Interface mutations in a minibinder for a DUF1364 domain-containing protein

The target, a DUF1364 domain-containing protein from Pseudomonadota: MTYRSEALRRAVASLPCVCCGRQGATQAAHANLACFGKGMGHKASDAAIMALCIACHAMLDQGKDMTKAERWDKQMEWIAKTSVALIEAGLLEVAN

The starting binder, 92 residues long: QNDIEVDFEIDFEEEESLEEVVEKLKEFIRRLLGKPISDAYRKLLEAVLNDEELLEDAVSNIREYKMTARQAMYYLLASPKLKAKFFRVINQ

Computed backbone of the complex, before any changes:
Amino acid sequence: MTYRSEALRRAVASLPCVCCGRQGATQAAHANLACFGKGMGHKASDAAIMALCIACHAMLDQGKDMTKAERWDKQMEWIAKTSVALIEAGLLEVAN
Amino acid sequence: QNDIEVDFEIDFEEEESLEEVVEKLKEFIRRLLGKPISDAYRKLLEAVLNDEELLEDAVSNIREYKMTARQAMYYLLASPKLKAKFFRVINQ
Repeated sequence: MTYRSEALRRAVASLPCVCCGRQGATQAAHANLACFGKGMGHKASDAAIMALCIACHAMLDQGKDMTKAERWDKQMEWIAKTSVALIEAGLLEVAN
Repeated sequence: QNDIEVDFEIDFEEEESLEEVVEKLKEFIRRLLGKPISDAYRKLLEAVLNDEELLEDAVSNIREYKMTARQAMYYLLASPKLKAKFFRVINQ
């Protein structure tokens, strides 16, 4: 089952880039990891998005200097840091 | 902000039962919670610690992908099931 939330994507796009810290140009970039995308026709959930500026997003997608393992590690790190940043900015809460 | 220093390991034996591996994961999380971490990290880790479904999901993925301790920590914080179950986007 793939989670989708336009409100979450907007909140992510309002953050500084979690890779370089640039403000004002952040995209809600979806992770492409098997551990986050199980279900019919979907590669990644909106719950597995990263606050990345255009340049860092392109580096992740097209950079020749990163191995598959490095891409995997960076995506995990950046998804986690995006979640933390959302909570710190008061844009997301953990309800239970 | 702040990265958590992960100076201990998580190690699941192949023959261990799900219950045994879940208990090891709970101990791993409790050790992370014992570190000087921000409230955001604490809230995320506590949500996982207190939910058997999230714990079982995490164990399954940590084993399947042979995650290091640092990778496991990030997976716990990044788990899409955690977000789907417990996250509420706040209107500003």

The site centres on a target helix running through Trp72, Met76, Ala80, Val84 and Ile87, a largely hydrophobic surface that also carries the acidic Asp73 and Glu77. Binder helices cover it and reach the target loops around Phe36 and Ala47, while a short binder strand pairs with the target backbone from Leu91 to Ala95.

All structures and changes in binding described here are computed, not measured. Each mutant is made from, and compared with, the baseline, meaning the best design so far.

The first mutant, K43I, replaces a lysine in binder helix 2 that only grazes target Val94. The mutation is predicted to enhance binding. Ile43 rests against target Ile87, probably extending the hydrophobic patch formed by binder Ala40 and Leu44. K43I enters the baseline.

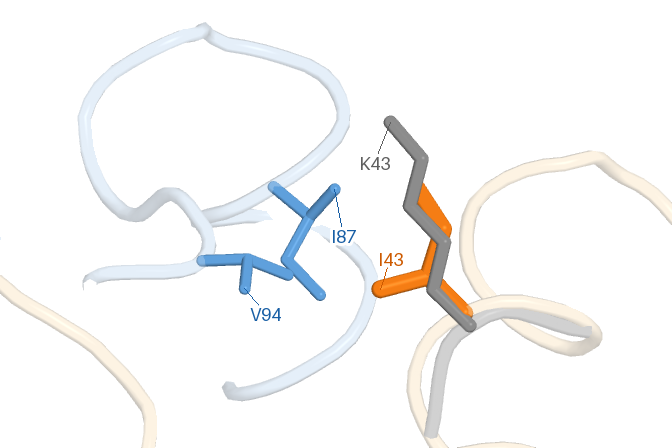
K43I near target Ile87 and Val94, with the old side chain gray, the new one orange and target residues blue. Dashes in these pictures mark polar contacts in a single prediction; the text counts only contacts that most of the models share.

The next mutant combines F12L, Y41Q and K83R. Binder Phe12 has no stable target contact, Tyr41 lies against target Val84, and Lys83 hydrogen-bonds to target Ser83 and the Ala47 backbone. With these mutations, the modelled complex seems about as tightly bound, and the baseline stands. Leu12 stays off the interface, Gln41 still meets Val84, and Arg83 keeps both bonds while adding one to the target Ile49 backbone. Either long, basic donor appears to suit this loop.

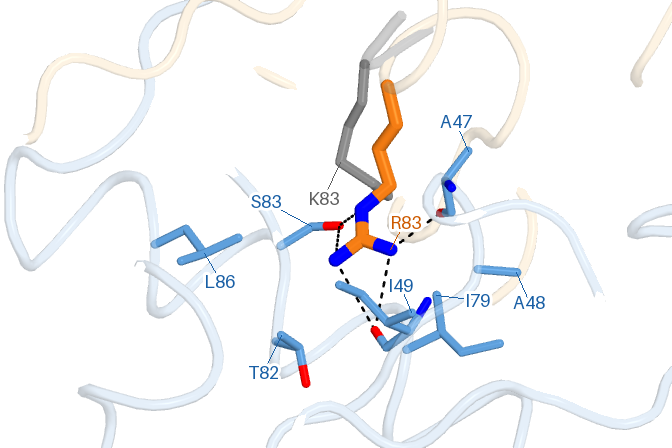
K83R among target residues including Ala47, Ile49 and Ser83.

R88K and I90K alter the binder strand and the loop after it. Arg88 forms a backbone hydrogen bond and a salt bridge with target Glu93, and Ile90 bonds to the target Leu91 backbone. The mutant brings no predicted gain or loss and is set aside. The lysines preserve these interactions, plausibly because position 88 stays positive and backbone pairing depends little on the side chain.

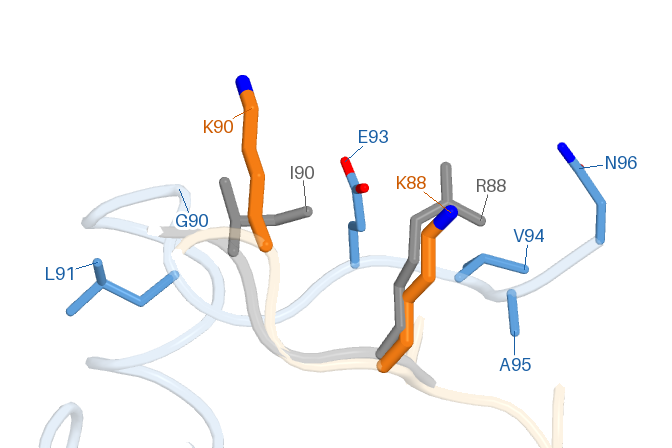
R88K and I90K beside target Leu91, Glu93 and Ala95.

Q1F, Y41N and I90M change binder residues that respectively brush target Glu88, cover Val84, and touch Leu91 and Glu93. The prediction is greatly reduced binding. Phe1 reaches target Lys81 and Val84 and Met90 keeps its backbone bond, but Asn41 scarcely reaches Val84, and binder Asp3 loses its salt bridge to Lys81. Asparagine may be too short where glutamine suffices, although its effect is not isolated.

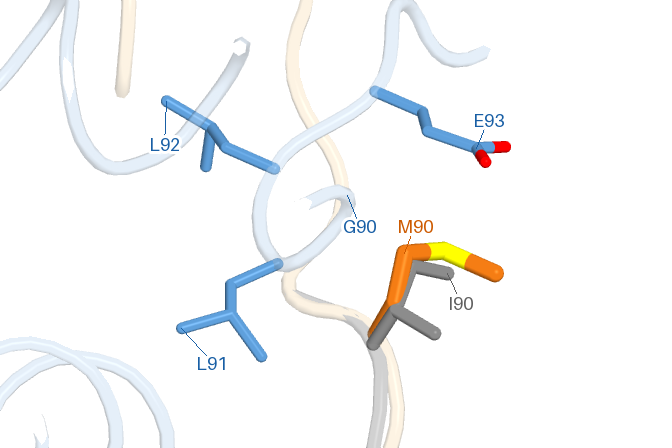
I90M beside target Gly90, Leu91, Leu92 and Glu93.

Y74D and F87Y replace two binder aromatics. Tyr74, in helix 4, lies over target Met76, Glu77 and Ala80, while Phe87, in the strand, contacts target Ile87 and Leu92 through Val94. With this pair, the modelled complex seems far more loosely bound. Asp74 only skims Met76, and Tyr87 retains just Leu92. A carboxylate near Glu77 may be repelled, and a hydroxyl may fit poorly among hydrophobic residues; either could be responsible.

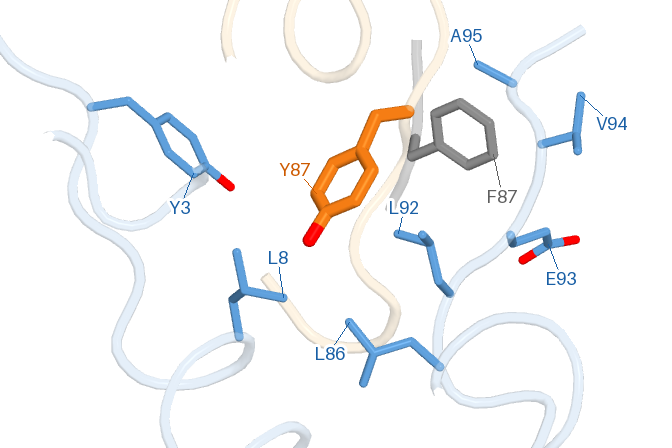
F87Y among target residues including Tyr3, Leu8, Leu92 and Val94.

Q71Y and R88I remove binder Gln71, which touches target Trp72 and hydrogen-bonds to Asp73, and Arg88, the partner of target Glu93. The mutant is predicted to bind about equally well and is not adopted. Tyr71 leans on Asp73 without the bond, while Ile88 leaves Glu93 for target Ala7, Leu8 and Leu92. New hydrophobic contact may offset the lost polar interactions.

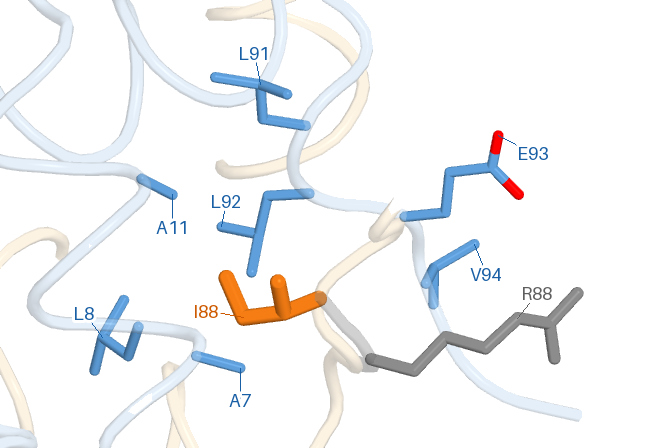
R88I among target residues including Ala7, Leu8, Leu92 and Glu93.

Y41Q, S60E and F87I involve the binder tyrosine on target Val84, a helix 3 serine with no lasting contact, and the phenylalanine beside target Leu92 and Val94. The predicted effect on binding is negligible, so the baseline stays. Gln41 holds Val84, Glu60 remains unengaged, and binder Ile87 keeps only Leu92. The ring therefore seems replaceable by another sizeable hydrophobic group, at least in this combination.

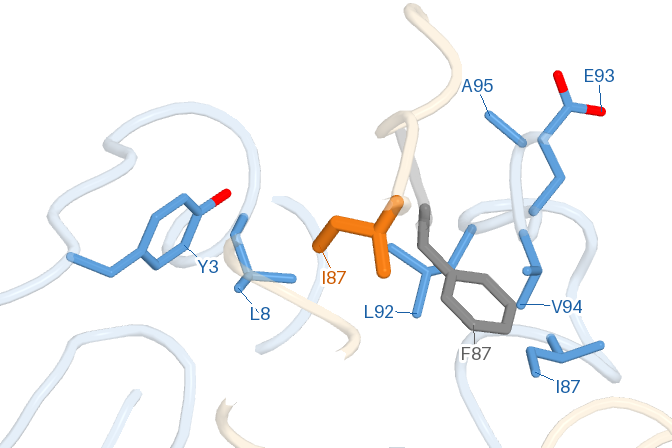
F87I among target residues including Ile87, Leu92 and Val94.

Y41Q next appears with Y74N and R88Q, affecting the binder's contacts with target Val84, with Met76, Glu77 and Ala80, and with Glu93, respectively. With these mutations, the modelled complex seems more tightly bound, and all three join the baseline. Gln41 and Asn74 keep the tyrosines' partners, while Gln88 keeps its backbone bond but loses the salt bridge. The contacts do not explain the gain. Neutral Asn74 does stay seated where aspartate did not, consistent with negative charge being unwelcome there.

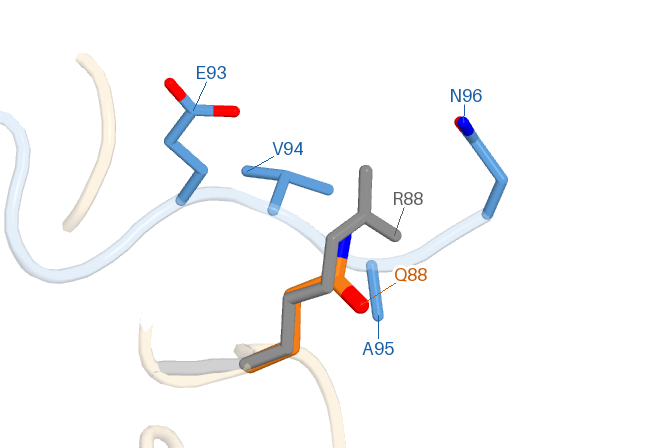
R88Q beside target Glu93, Val94, Ala95 and Asn96.

Y65T and Q71I change two binder residues that flank target Trp72. Tyr65 also touches target Cys35, and Gln71 bonds to Asp73. The mutant is dropped, being predicted to bind far worse. No reliable bound arrangement emerges, so new contacts cannot be assigned. Losing an aromatic surface and a hydrogen bond together may undo this end of the interface.

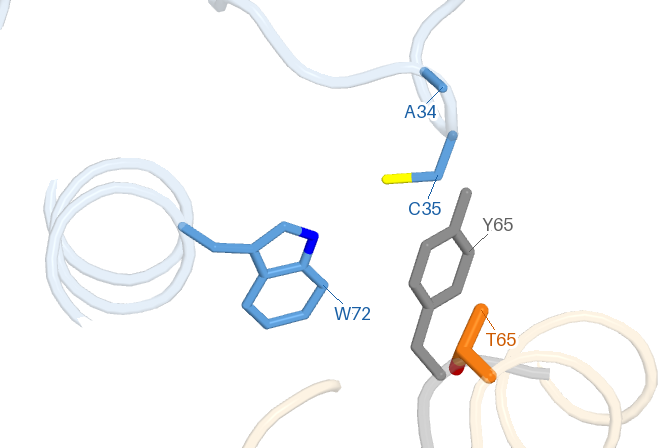
Y65T overlaid on the baseline pose, with target Ala34, Cys35 and Trp72.

L44V shortens a leucine in binder helix 2 that sits against target Ser83, Val84 and Ile87. The mutation is predicted to reduce binding sharply, and the binder can no longer be placed with confidence. Valine is still hydrophobic, but it has less reach and suits helices less well, and either property could account for the loss.

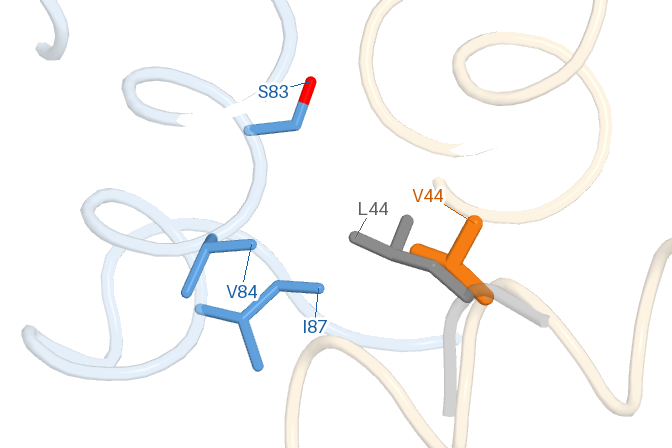
L44V overlaid on the baseline pose, with target Ser83, Val84 and Ile87.

Y75L and Q92E replace binder Tyr75, which contacts target Phe36 and Met76 from helix 4, and the terminal Gln92, which has no consistent partner. With both, the modelled complex seems more loosely bound. Leu75 touches the same residues and Glu92 stays free, so the contacts offer no clear cause. An aromatic ring may simply fill this space better.

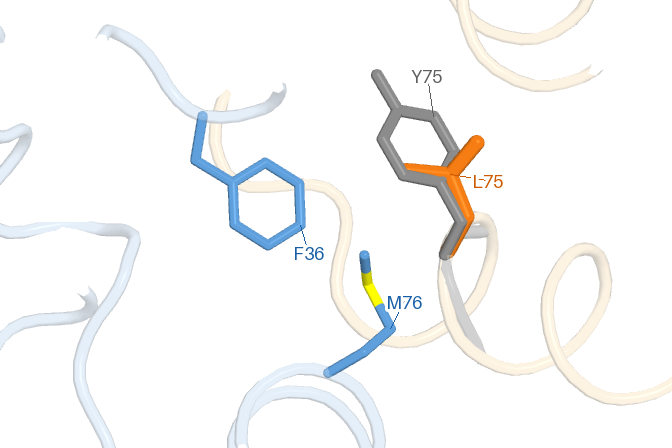
Y75L beside target Phe36 and Met76.

In N61M with L77N, the original binder Asn61 just brushes target Cys35, whereas Leu77 covers target Ala80 and bonds through its backbone to Ser83. This mutant is discarded, with far weaker predicted binding and no dependable pose. A polar amide is probably a poor cover for the nonpolar Ala80 surface, though Met61 may contribute.

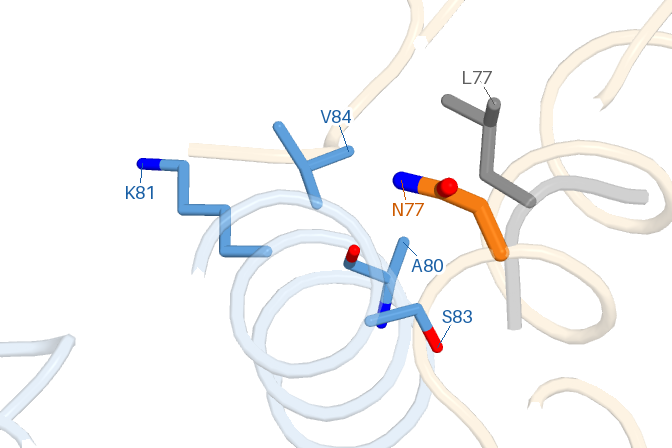
L77N overlaid on the baseline pose, with target Ala80, Lys81, Ser83 and Val84.

F86N and Q88R alter binder residues whose backbones pair with target Ala95 and Glu93, respectively. The prediction is enhanced binding, and both are carried forward. Asn86 keeps its backbone bond, and the restored Arg88 regains the salt bridge to Glu93. That bridge may help, but earlier mutants gave it up without a net penalty, so removing a phenyl ring with no steady target contact may matter too.

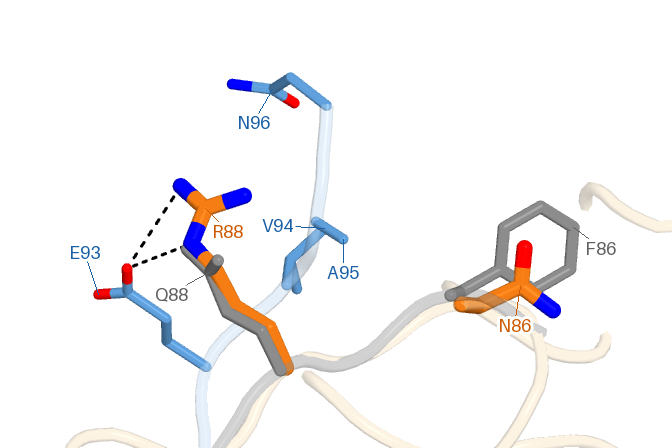
Q88R and F86N beside target Glu93, Val94, Ala95 and Asn96.

K83A truncates the lysine in binder helix 5 that bonds to target Ser83 and the Ala47 backbone and touches Leu92. With K83A, the modelled complex seems less tightly bound. Ala83 makes no lasting contact, and binder Pro80 loses target Phe36 and Ala47. Since arginine was tolerated, a long hydrogen-bond donor probably holds this helix against the target loops.

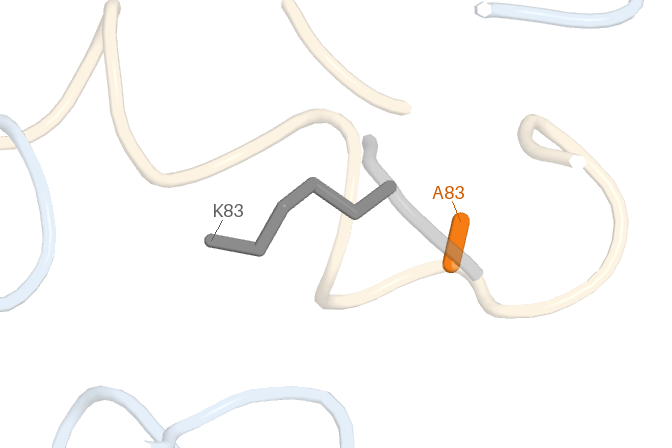
K83A, with the previous binder overlaid on the mutant's pose.

R70K exchanges the arginine in binder helix 4 that forms a salt bridge with target Asp73. The mutant neither gains nor loses in predicted binding, and Arg70 stays. Lys70 has no stable target partner, which suggests that this bridge contributes little.

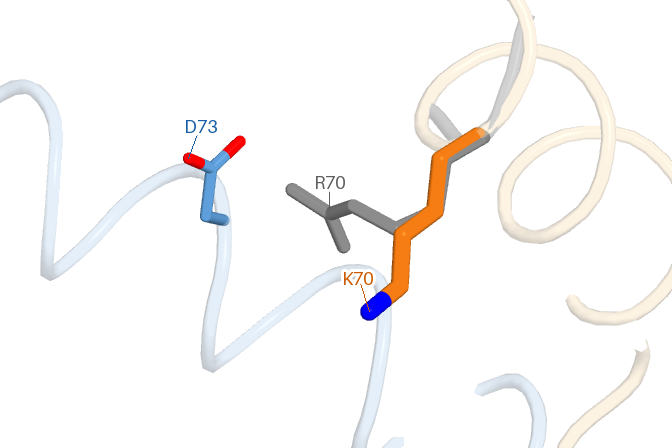
R70K near target Asp73.

Q71D, N86W and F87G come together. Binder Gln71 engages target Trp72 and Asp73, Asn86 pairs with Ala95, and Phe87 nestles among target Ile87, Leu92 and Val94. The set is predicted to reduce binding severely, leaving the pose uncertain. Asp71 could repel Asp73, and glycine removes hydrophobic bulk while loosening the strand, but neither effect can be separated from that of Trp86.

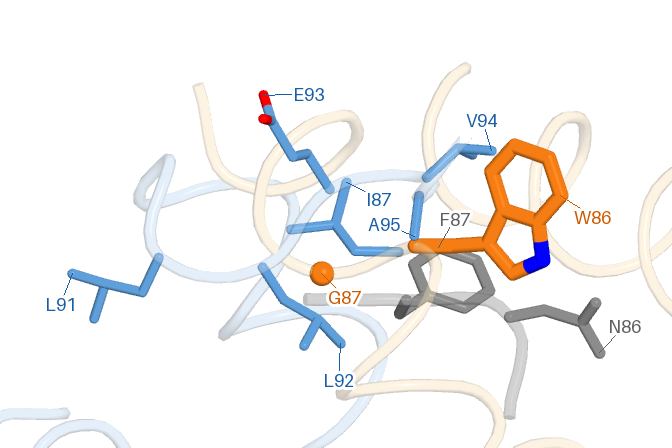
F87G and N86W overlaid on the baseline pose, with target residues including Ile87, Leu92, Val94 and Ala95.

M67W enlarges a binder loop residue that rests on target Trp72. With M67W, the modelled complex seems much more loosely bound. Trp67 still meets Trp72, but binder Asn74 loses target Ala80, and the Leu77 backbone loses its bond to target Ser83. The rigid ring may displace helix 4 where flexible methionine lets it settle.

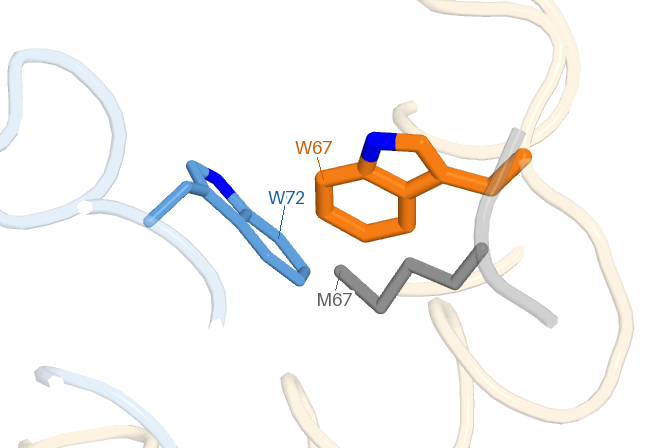
M67W beside target Trp72.

N74E, Y75F and R88N change binder residues that respectively contact target Met76, Glu77 and Ala80, adjoin Phe36 and Met76, and pair with Glu93. The mutant is rejected, as it is expected to bind far worse, and its placement is unreliable. As with aspartate, an acid at position 74 may be repelled by Glu77, although the lost hydroxyl and arginine could also count.

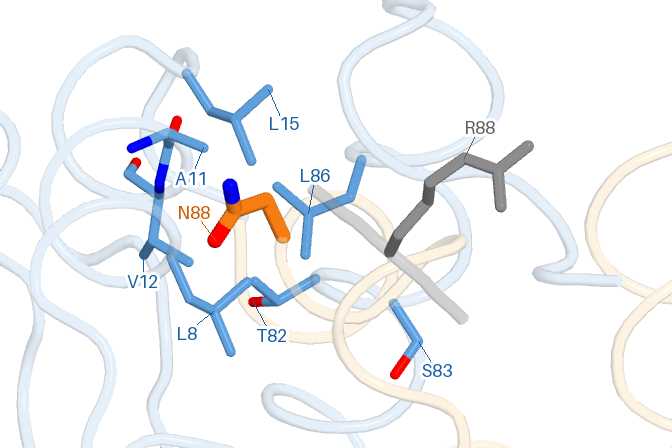
R88N overlaid on the baseline pose, with target residues including Leu8, Ala11, Ser83 and Leu86.

The best design overall carries Y41Q, K43I, Y74N and F86N, with position 88 back to arginine. It has a confidently modelled interface and is predicted to bind far better than the start.

Its sequence: QNDIEVDFEIDFEEEESLEEVVEKLKEFIRRLLGKPISDAQRILLEAVLNDEELLEDAVSNIREYKMTARQAMNYLLASPKLKAKNFRVINQ

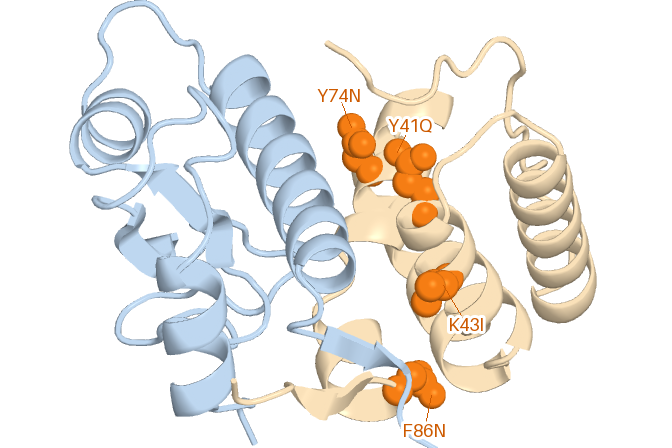
The final complex, with the target pale blue, the binder pale orange and side chains that differ from the start as orange spheres.

Against this target, the predictions favor well-fitted hydrophobic cover of the central helix: binder Ile43 and Leu44 around target Ile87, Leu77 on Ala80, Tyr75 on Phe36 and Met76, and flexible Met67 on Trp72, flanked by binder Tyr65 and Gln71. Single mutations support the choices at 43, 44 and 67, while the others rest on combined changes. Binder position 83 favors a long, basic donor, 74 a neutral residue such as asparagine, and 41 one that reaches target Val84, such as glutamine. The strand region accepts more variety at 88 and 90, with a sizeable hydrophobic residue preferred at 87.

The predictions argue against shortening Leu44 or Lys83 and against a bulky ring at 67. Less directly, they disfavor a polar residue at 77, glycine at 87, and acids at 71 or 74, where the binder faces target Asp73 and Glu77.